Side-chain substitutions in a minibinder against a response regulator receiver domain

The site on this target, a response regulator receiver domain-containing protein from Alphaproteobacteria, posed a problem of mixed chemistry. Its helical surface and neighboring loops placed nonpolar side chains directly beside acidic ones, so a binder had to cover hydrophobic groups among carboxylates that are costly to remove from water.

Target sequence: MTQSILVAEDEMIVAYDLRDTVEEAGYRVEGPHAGISAAMFAFQKERPDLAILDVQLNDGMVFEFAAKLAEQGVPIIFHSGLHTHEEIAERFPGARTLEKPCPPAEMLDAVNDVLARAA

Starting sequence of the 90-residue binder: MSEKEKLRKSKIMLKAVKLLAKKIPGNVLVAYAIENGTNEEKEFVYFNFSKEEKRKIKEGLGTFPSKEEKERYKKLIKEMEKEGEKEVLQ

Computed backbone of the complex, before any changes:
Amino acid sequence: MTQSILVAEDEMIVAYDLRDTVEEAGYRVEGPHAGISAAMFAFQKERPDLAILDVQLNDGMVFEFAAKLAEQGVPIIFHSGLHTHEEIAERFPGARTLEKPCPPAEMLDAVNDVLARAA
Amino acid sequence: MSEKEKLRKSKIMLKAVKLLAKKIPGNVLVAYAIENGTNEEKEFVYFNFSKEEKRKIKEGLGTFPSKEEKERYKKLIKEMEKEGEKEVLQ
């Protein structure tokens, strides 16, 4: 069964590069979604195996959405800018955080590691 | 803005970015696209790039350029934007 990864990122160059990186590794991508509303709608239709989330999307901060994912046991990788790492660590102590910009190999290592631990 | 005008702007952006891809570093190219394109224009550009051009984007996402690096190419960027406009109008 091909594992699915929900991607929420509002910078479309980054978003489509991330999708290509993840798809080339053999995963199915749900998205990319530029906003929380679209990501929430997709989550309600199909629960992903993993979510890669930017902290700031075009319609707000992702933390409430991330909490709903965590409640359903969906592992989360935050793909974030400079100053959000402390807040993420307090709100989501088990989540992996990758700082932008993130090399593709580092992103794939994180995805593979997180999915292996969830199994 | 009409759908026809949106497509025209996306084509201009694509031509400018393809010309720049041959002449500037990948990180400067990516920064240009991020800072100057709408999400629709950036999507259009990405889906119309060759595999080699996408590889340059991927390499360029690794390091955001300094203010000085961006300034070094500012004049060339303006020239290629104008060239892209001319090519779309033909």

All structures were predicted, and every binding outcome was inferred from them without any measurement. In the starting model, the binder met the target mainly through helix 3, with further contacts from helices 2 and 4. In each round, a script altered the parent sequence, meaning the best design up to that point, and the variant was compared with that parent.

In round 1, changing binder glutamate 43 to methionine and threonine 63 to asparagine was predicted to diminish binding greatly. Glu43, in helix 3, had rested against target Tyr16 and hydrogen-bonded to it, while the loop residue Thr63 had only grazed target Pro101. The variant could not be placed reliably on the target, and the loss could not be assigned to either substitution alone.

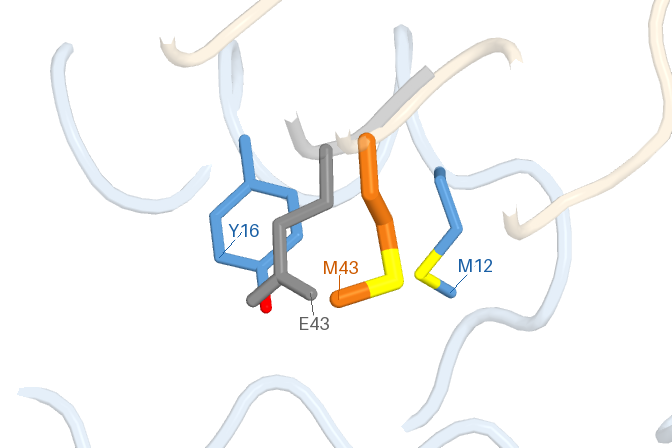
Glutamate 43 to methionine is shown near target Met12 and Tyr16, with the old side chain in gray, the new one in orange and target residues in blue. Throughout, dashed lines are the polar contacts of just the one model drawn; the discussion ignores those that don't recur across predictions.

Round 2 changed binder lysine 42 to leucine and gave a large predicted loss. From helix 3, Lys42 had lain against target Glu11 and Ile13 and formed a salt bridge with Glu11. No dependable complex emerged with leucine, which offered hydrocarbon surface but probably could not make up for the missing charge pair.

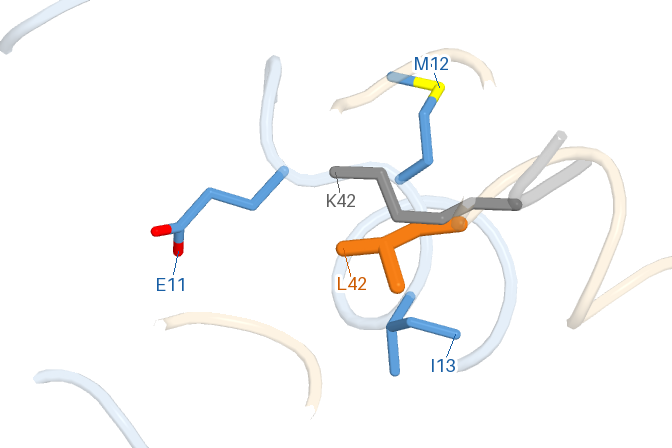
Lysine 42 to leucine is shown with target Glu11, Met12 and Ile13.

For binder isoleucine 34 to lysine, in round 3, the predicted effect was strongly negative. Ile34, in helix 2, had packed against target Glu11. Although a lysine might have paired with that acid, the variant had no well-defined binding mode, suggesting that compact nonpolar packing mattered more here than an opposite charge.

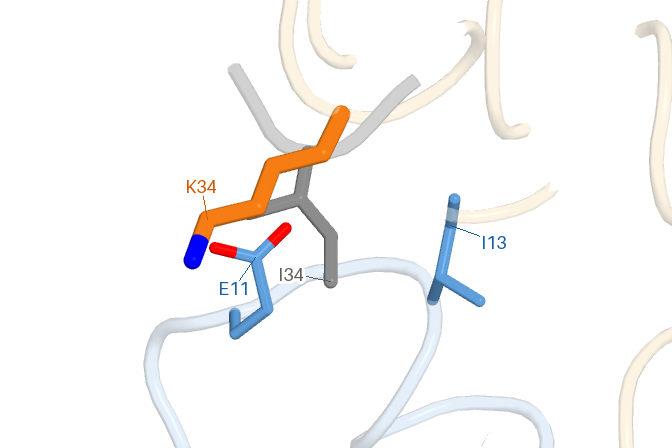
Isoleucine 34 to lysine is shown beside target Glu11 and Ile13.

In round 4, binder asparagine 39 to aspartate was expected to hurt. Asn39, in helix 3, had hydrogen-bonded to the backbone of target Asp10 and touched Met12. Aspartate kept the shape but lacked the amide donor and brought negative charge toward an acidic loop, either of which might explain why the variant's position on the target became uncertain.

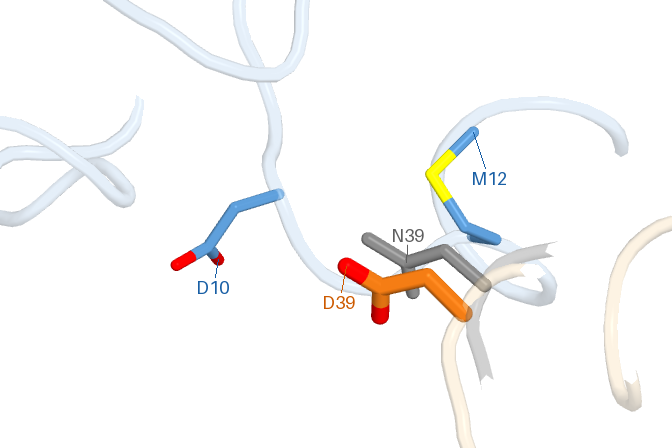
Asparagine 39 to aspartate is shown with target Asp10 and Met12.

Round 5, binder glutamate 43 to isoleucine, left predicted binding essentially unchanged. The hydrogen bond to target Tyr16 disappeared, but Ile43 stayed against that residue and also reached Met12. The added nonpolar contact may have roughly offset the lost polar one. The substitution was not carried forward.

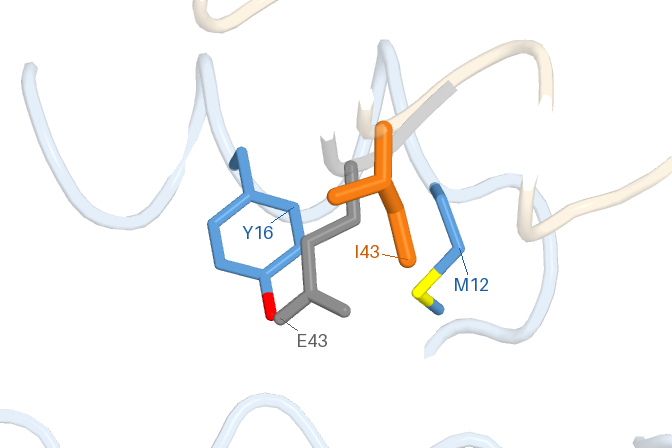
Glutamate 43 to isoleucine is shown beside target Met12 and Tyr16.

A large predicted loss followed the change of binder valine 30 to methionine in round 6. Val30, in helix 2, had made no persistent contact with the target, and the variant gave no reliable complex, so the contacts did not explain the result. The longer side chain may have disturbed the binder's own packing.

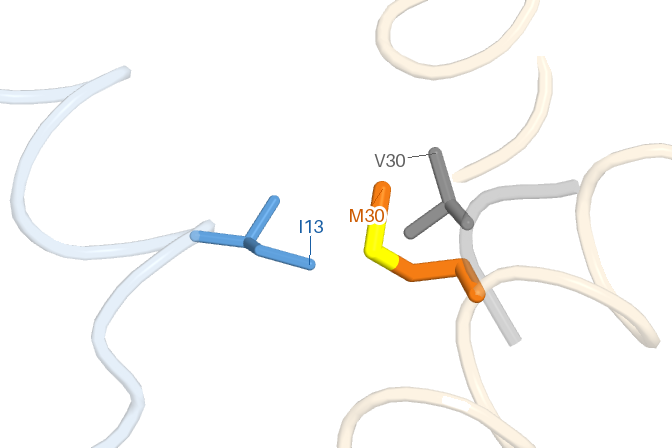
Valine 30 to methionine is shown with target Ile13.

In round 7, binder asparagine 39 to serine was predicted to diminish binding. The bound arrangement became uncertain, perhaps because serine was too short to reproduce the contacts of Asn39 with target Met12 and the Asp10 backbone. Since neutral serine and charged aspartate both fell short, charge alone seemed unlikely to account for the preference for asparagine.

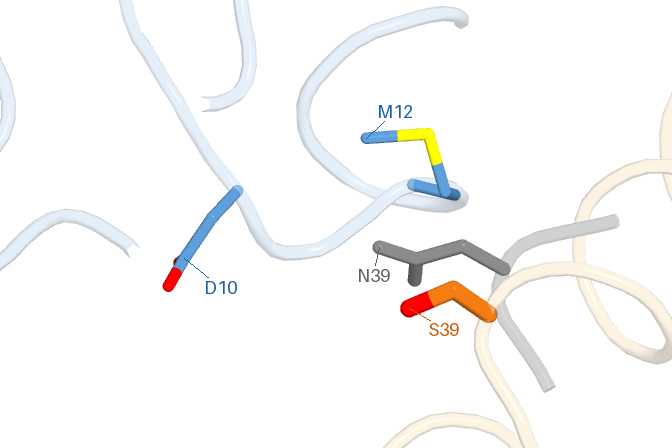
Asparagine 39 to serine is shown near target Asp10 and Met12.

Round 8 changed binder tyrosine 46 to lysine, which was expected to hurt severely. Tyr46, in helix 3, had lain across target Tyr16, Asp17 and Asp20 and hydrogen-bonded to Asp20. The lysine variant found no convincing placement despite the nearby acids, suggesting that a flexible cation was a poor replacement for a broad ring bearing a hydroxyl.

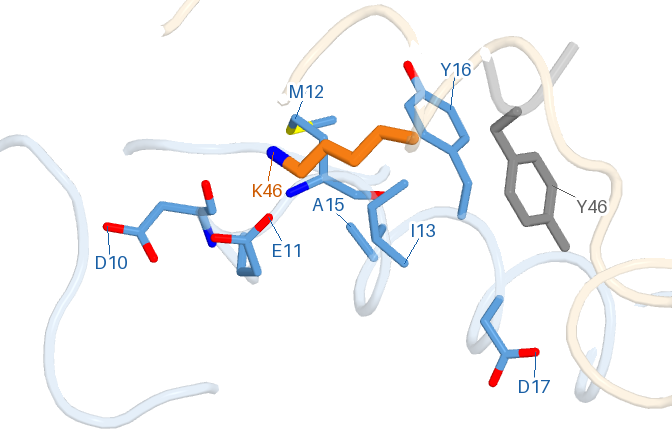
Tyrosine 46 to lysine is overlaid on the parent's pose, with target residues including Ile13, Tyr16 and Asp17.

The predicted effect of binder lysine 42 to tryptophan, in round 9, was strongly negative. The bulky, neutral indole could not preserve the salt bridge to target Glu11, and the models did not settle on a complex. As with leucine, hydrophobic surface near target Ile13 apparently did not compensate for the loss of lysine's charged tip.

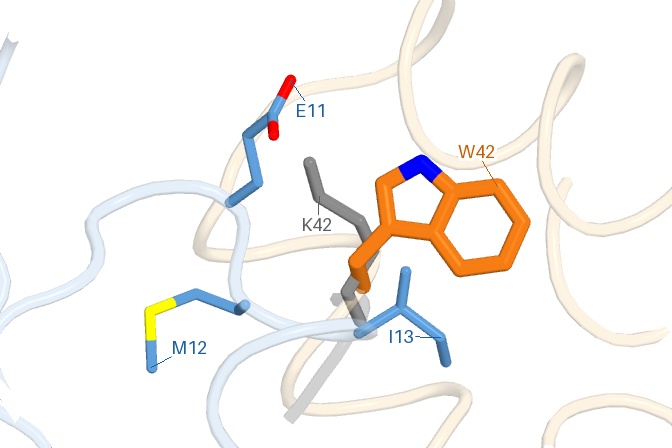
Lysine 42 to tryptophan is shown with target Glu11, Met12 and Ile13.

In round 10, binder lysine 54 to glutamate produced a large predicted loss. Lys54, in helix 4, had made only marginal contact with target Asp20, too little to explain why the variant lacked a reliable binding mode. Electrostatic forces extend beyond direct contact, however, and the charge reversal may have introduced repulsion from the acidic target surface.

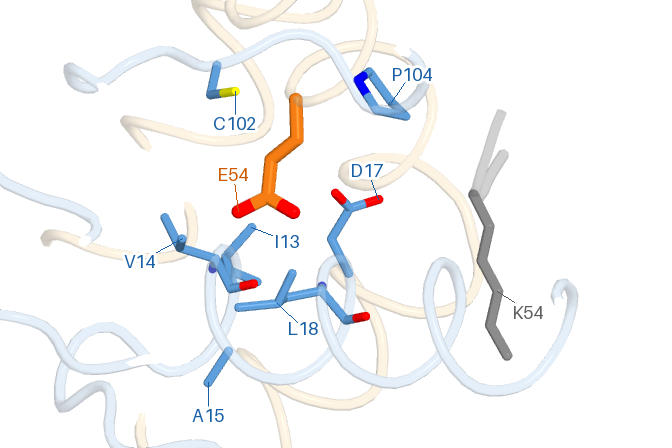
Lysine 54 to glutamate is superimposed on the parent's pose, with target residues including Val14, Asp17 and Pro104.

Binder tyrosine 46 to methionine, in round 11, was predicted to diminish binding sharply. Methionine offered neither a flat ring to set against target Tyr16 nor a hydroxyl to donate a hydrogen bond to Asp20. With no trustworthy model of the complex, the importance of these two features could not be separated.

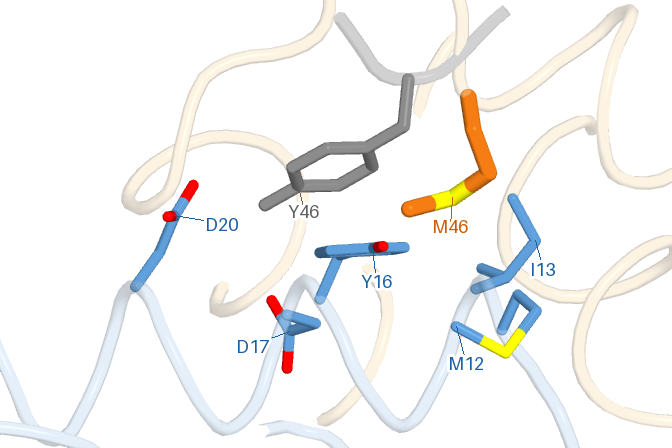
Tyrosine 46 to methionine is overlaid on the parent's pose, with target residues including Tyr16, Asp17 and Asp20.

Round 12 changed binder lysine 58 to arginine and gave a predicted gain. From helix 4, Lys58 had formed a salt bridge with target Asp17, hydrogen-bonded to Thr21 and touched Pro104. Arg58 kept these interactions, added packing against Asp17 and Thr21, and formed a new salt bridge with Glu24. Its broad guanidinium group, which can donate hydrogen bonds in several directions, probably suited the task of spanning acids spaced along the target helix. This variant became the parent sequence.

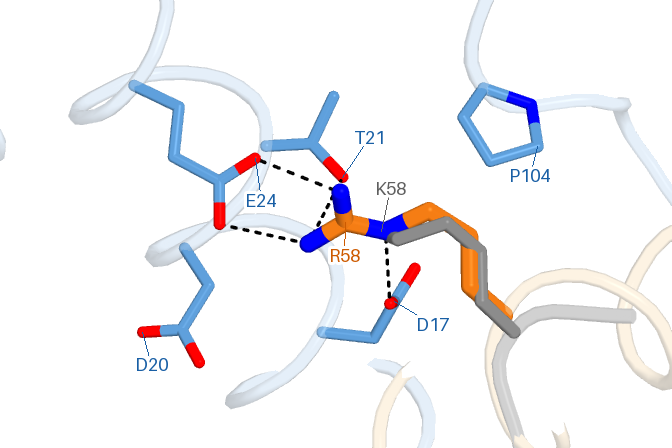
Lysine 58 to arginine is shown with target Asp17, Asp20, Thr21, Glu24 and Pro104.

In round 13, binder lysine 42 to tyrosine together with tyrosine 46 to phenylalanine had a strongly negative predicted effect. The pair removed both the charge that had engaged target Glu11 and the hydroxyl that had bonded to Asp20, and no credible complex was obtained. Because other replacements of Lys42 had caused large predicted losses alone, this round did not establish whether phenylalanine was tolerated at position 46.

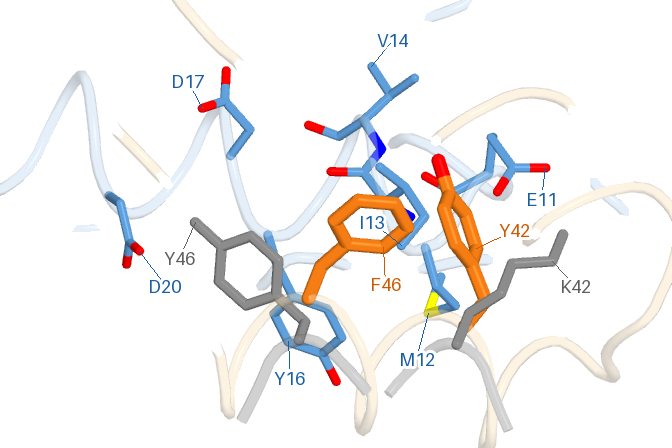
Lysine 42 to tyrosine and tyrosine 46 to phenylalanine are overlaid on the parent's pose, with target residues including Glu11, Ile13, Tyr16 and Asp20.

Round 14 combined binder alanine 33 to isoleucine with phenylalanine 64 to arginine, and the pair was predicted to boost binding. In helix 2, Ala33 had scarcely reached target Ile13, whereas the larger Ile33 packed against it. At loop position 64, the contact of phenylalanine with target Pro101 dwindled to a light touch with arginine. Elsewhere, binder Tyr46 gained packing with target Ile13 and lost it with Asp17, binder Lys42 lost its packing with target Glu11 but kept the salt bridge, and binder Glu43 lost its hydrogen bond to target Tyr16. Better coverage of Ile13 or added positive charge near an acidic target could have contributed, but neither substitution was tested alone. Both entered the parent sequence.

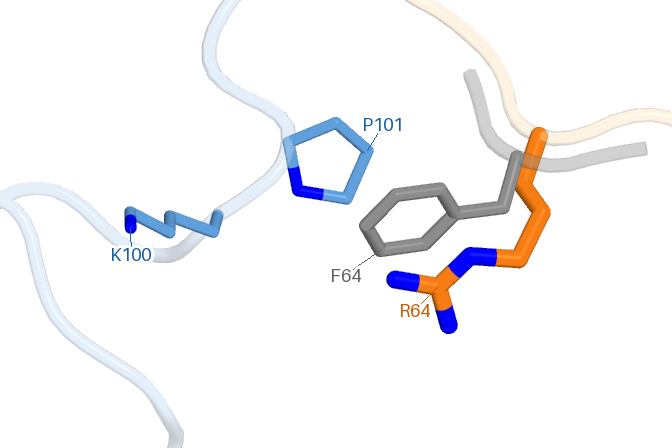
Phenylalanine 64 to arginine is shown beside target Lys100 and Pro101.

In round 15, binder glutamate 43 to leucine was expected to help. In this parent, Glu43 had leaned on target Tyr16 without a hydrogen bond, and Leu43 contacted both Tyr16 and Met12. Binder Lys42 also gained contact with target Met12, and binder Tyr46 gained a hydrogen bond to the backbone of target Tyr16. A nonpolar side chain plausibly matched this patch better than a carboxylate that no longer bonded to it. Isoleucine had reached the same residues in round 5 without a predicted gain, a difference that could reflect either its shape or the hydrogen bond that Glu43 still made in that earlier parent. Leu43 was carried forward.

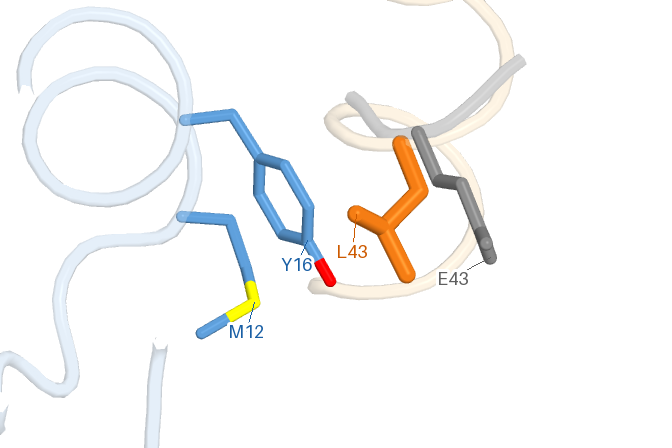
Glutamate 43 to leucine is shown with target Met12 and Tyr16.

Round 16, binder tyrosine 46 to arginine, brought a large predicted loss. Tyr46 had contacted target Ile13, Tyr16, Asp20 and, once again, Asp17, with hydrogen bonds to Asp20 and the Tyr16 backbone. The arginine variant could not be positioned with confidence. Together with the lysine and methionine results, this suggested that the position depended on the shape and hydrogen bonding of tyrosine, which positive charge could not replace.

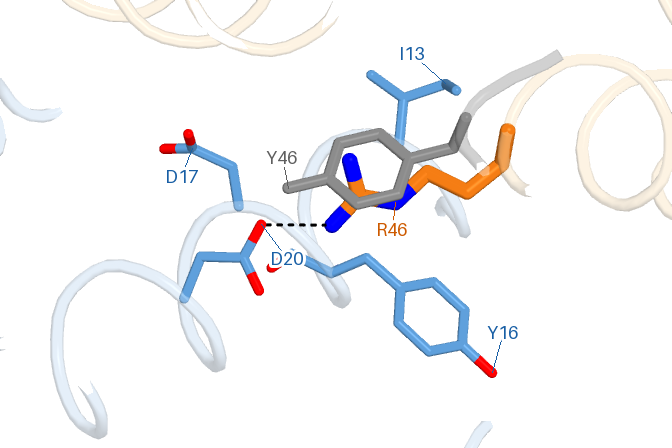
Tyrosine 46 to arginine is shown with target Ile13, Tyr16, Asp17 and Asp20.

The best design overall was the variant from round 15, which carried alanine 33 to isoleucine, glutamate 43 to leucine, lysine 58 to arginine and phenylalanine 64 to arginine. It showed a large predicted gain over the starting design, and its interface was modelled with confidence.

Final binder sequence: MSEKEKLRKSKIMLKAVKLLAKKIPGNVLVAYIIENGTNEEKLFVYFNFSKEEKRKIREGLGTRPSKEEKERYKKLIKEMEKEGEKEVLQ

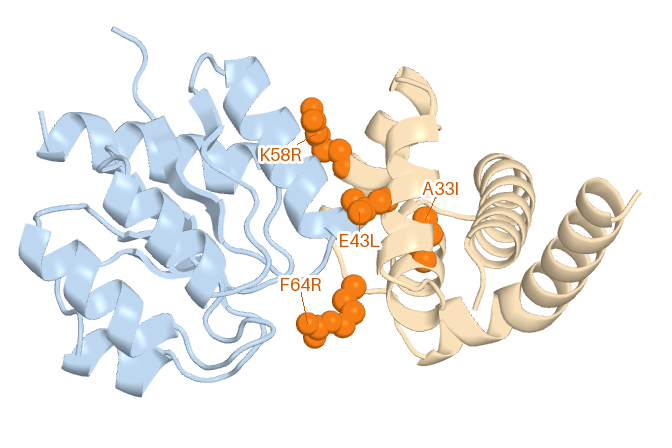
The whole final complex is shown with the target in pale blue, the binder in pale orange and the side chains that differ from the start as orange spheres.

Taken together, the predictions favored a binder that covered the target's nonpolar residues while giving the adjacent acids well-placed partners. On helix 3, this meant lysine at position 42 to pair with target Glu11, leucine at 43 against Met12 and Tyr16, and tyrosine at 46 to span Ile13, Tyr16 and Asp17 while bonding to Asp20. Asparagine was preferred at 39, beside target Met12, although its backbone hydrogen bond was absent from the final model. On helix 2, the favored design set isoleucines at 33 and 34 against target Ile13, and on helix 4 it used arginine at 58 to link target Asp17, Thr21 and Glu24. Binder Phe47 on target Tyr16 and binder Leu61 on target Val14 and Asp17 were never varied, and the contribution of binder Arg64, which lay against target Pro101 in the final model, was not separated from that of Ile33.

The predictions disfavored neutral replacements for binder Lys42, flexible side chains in place of Tyr46, new acids at positions 39 and 54, and methionine at 30. They also argued against adding positive charge merely because a target acid lay nearby, since lysine at 34 and lysine or arginine at 46 all gave large predicted losses.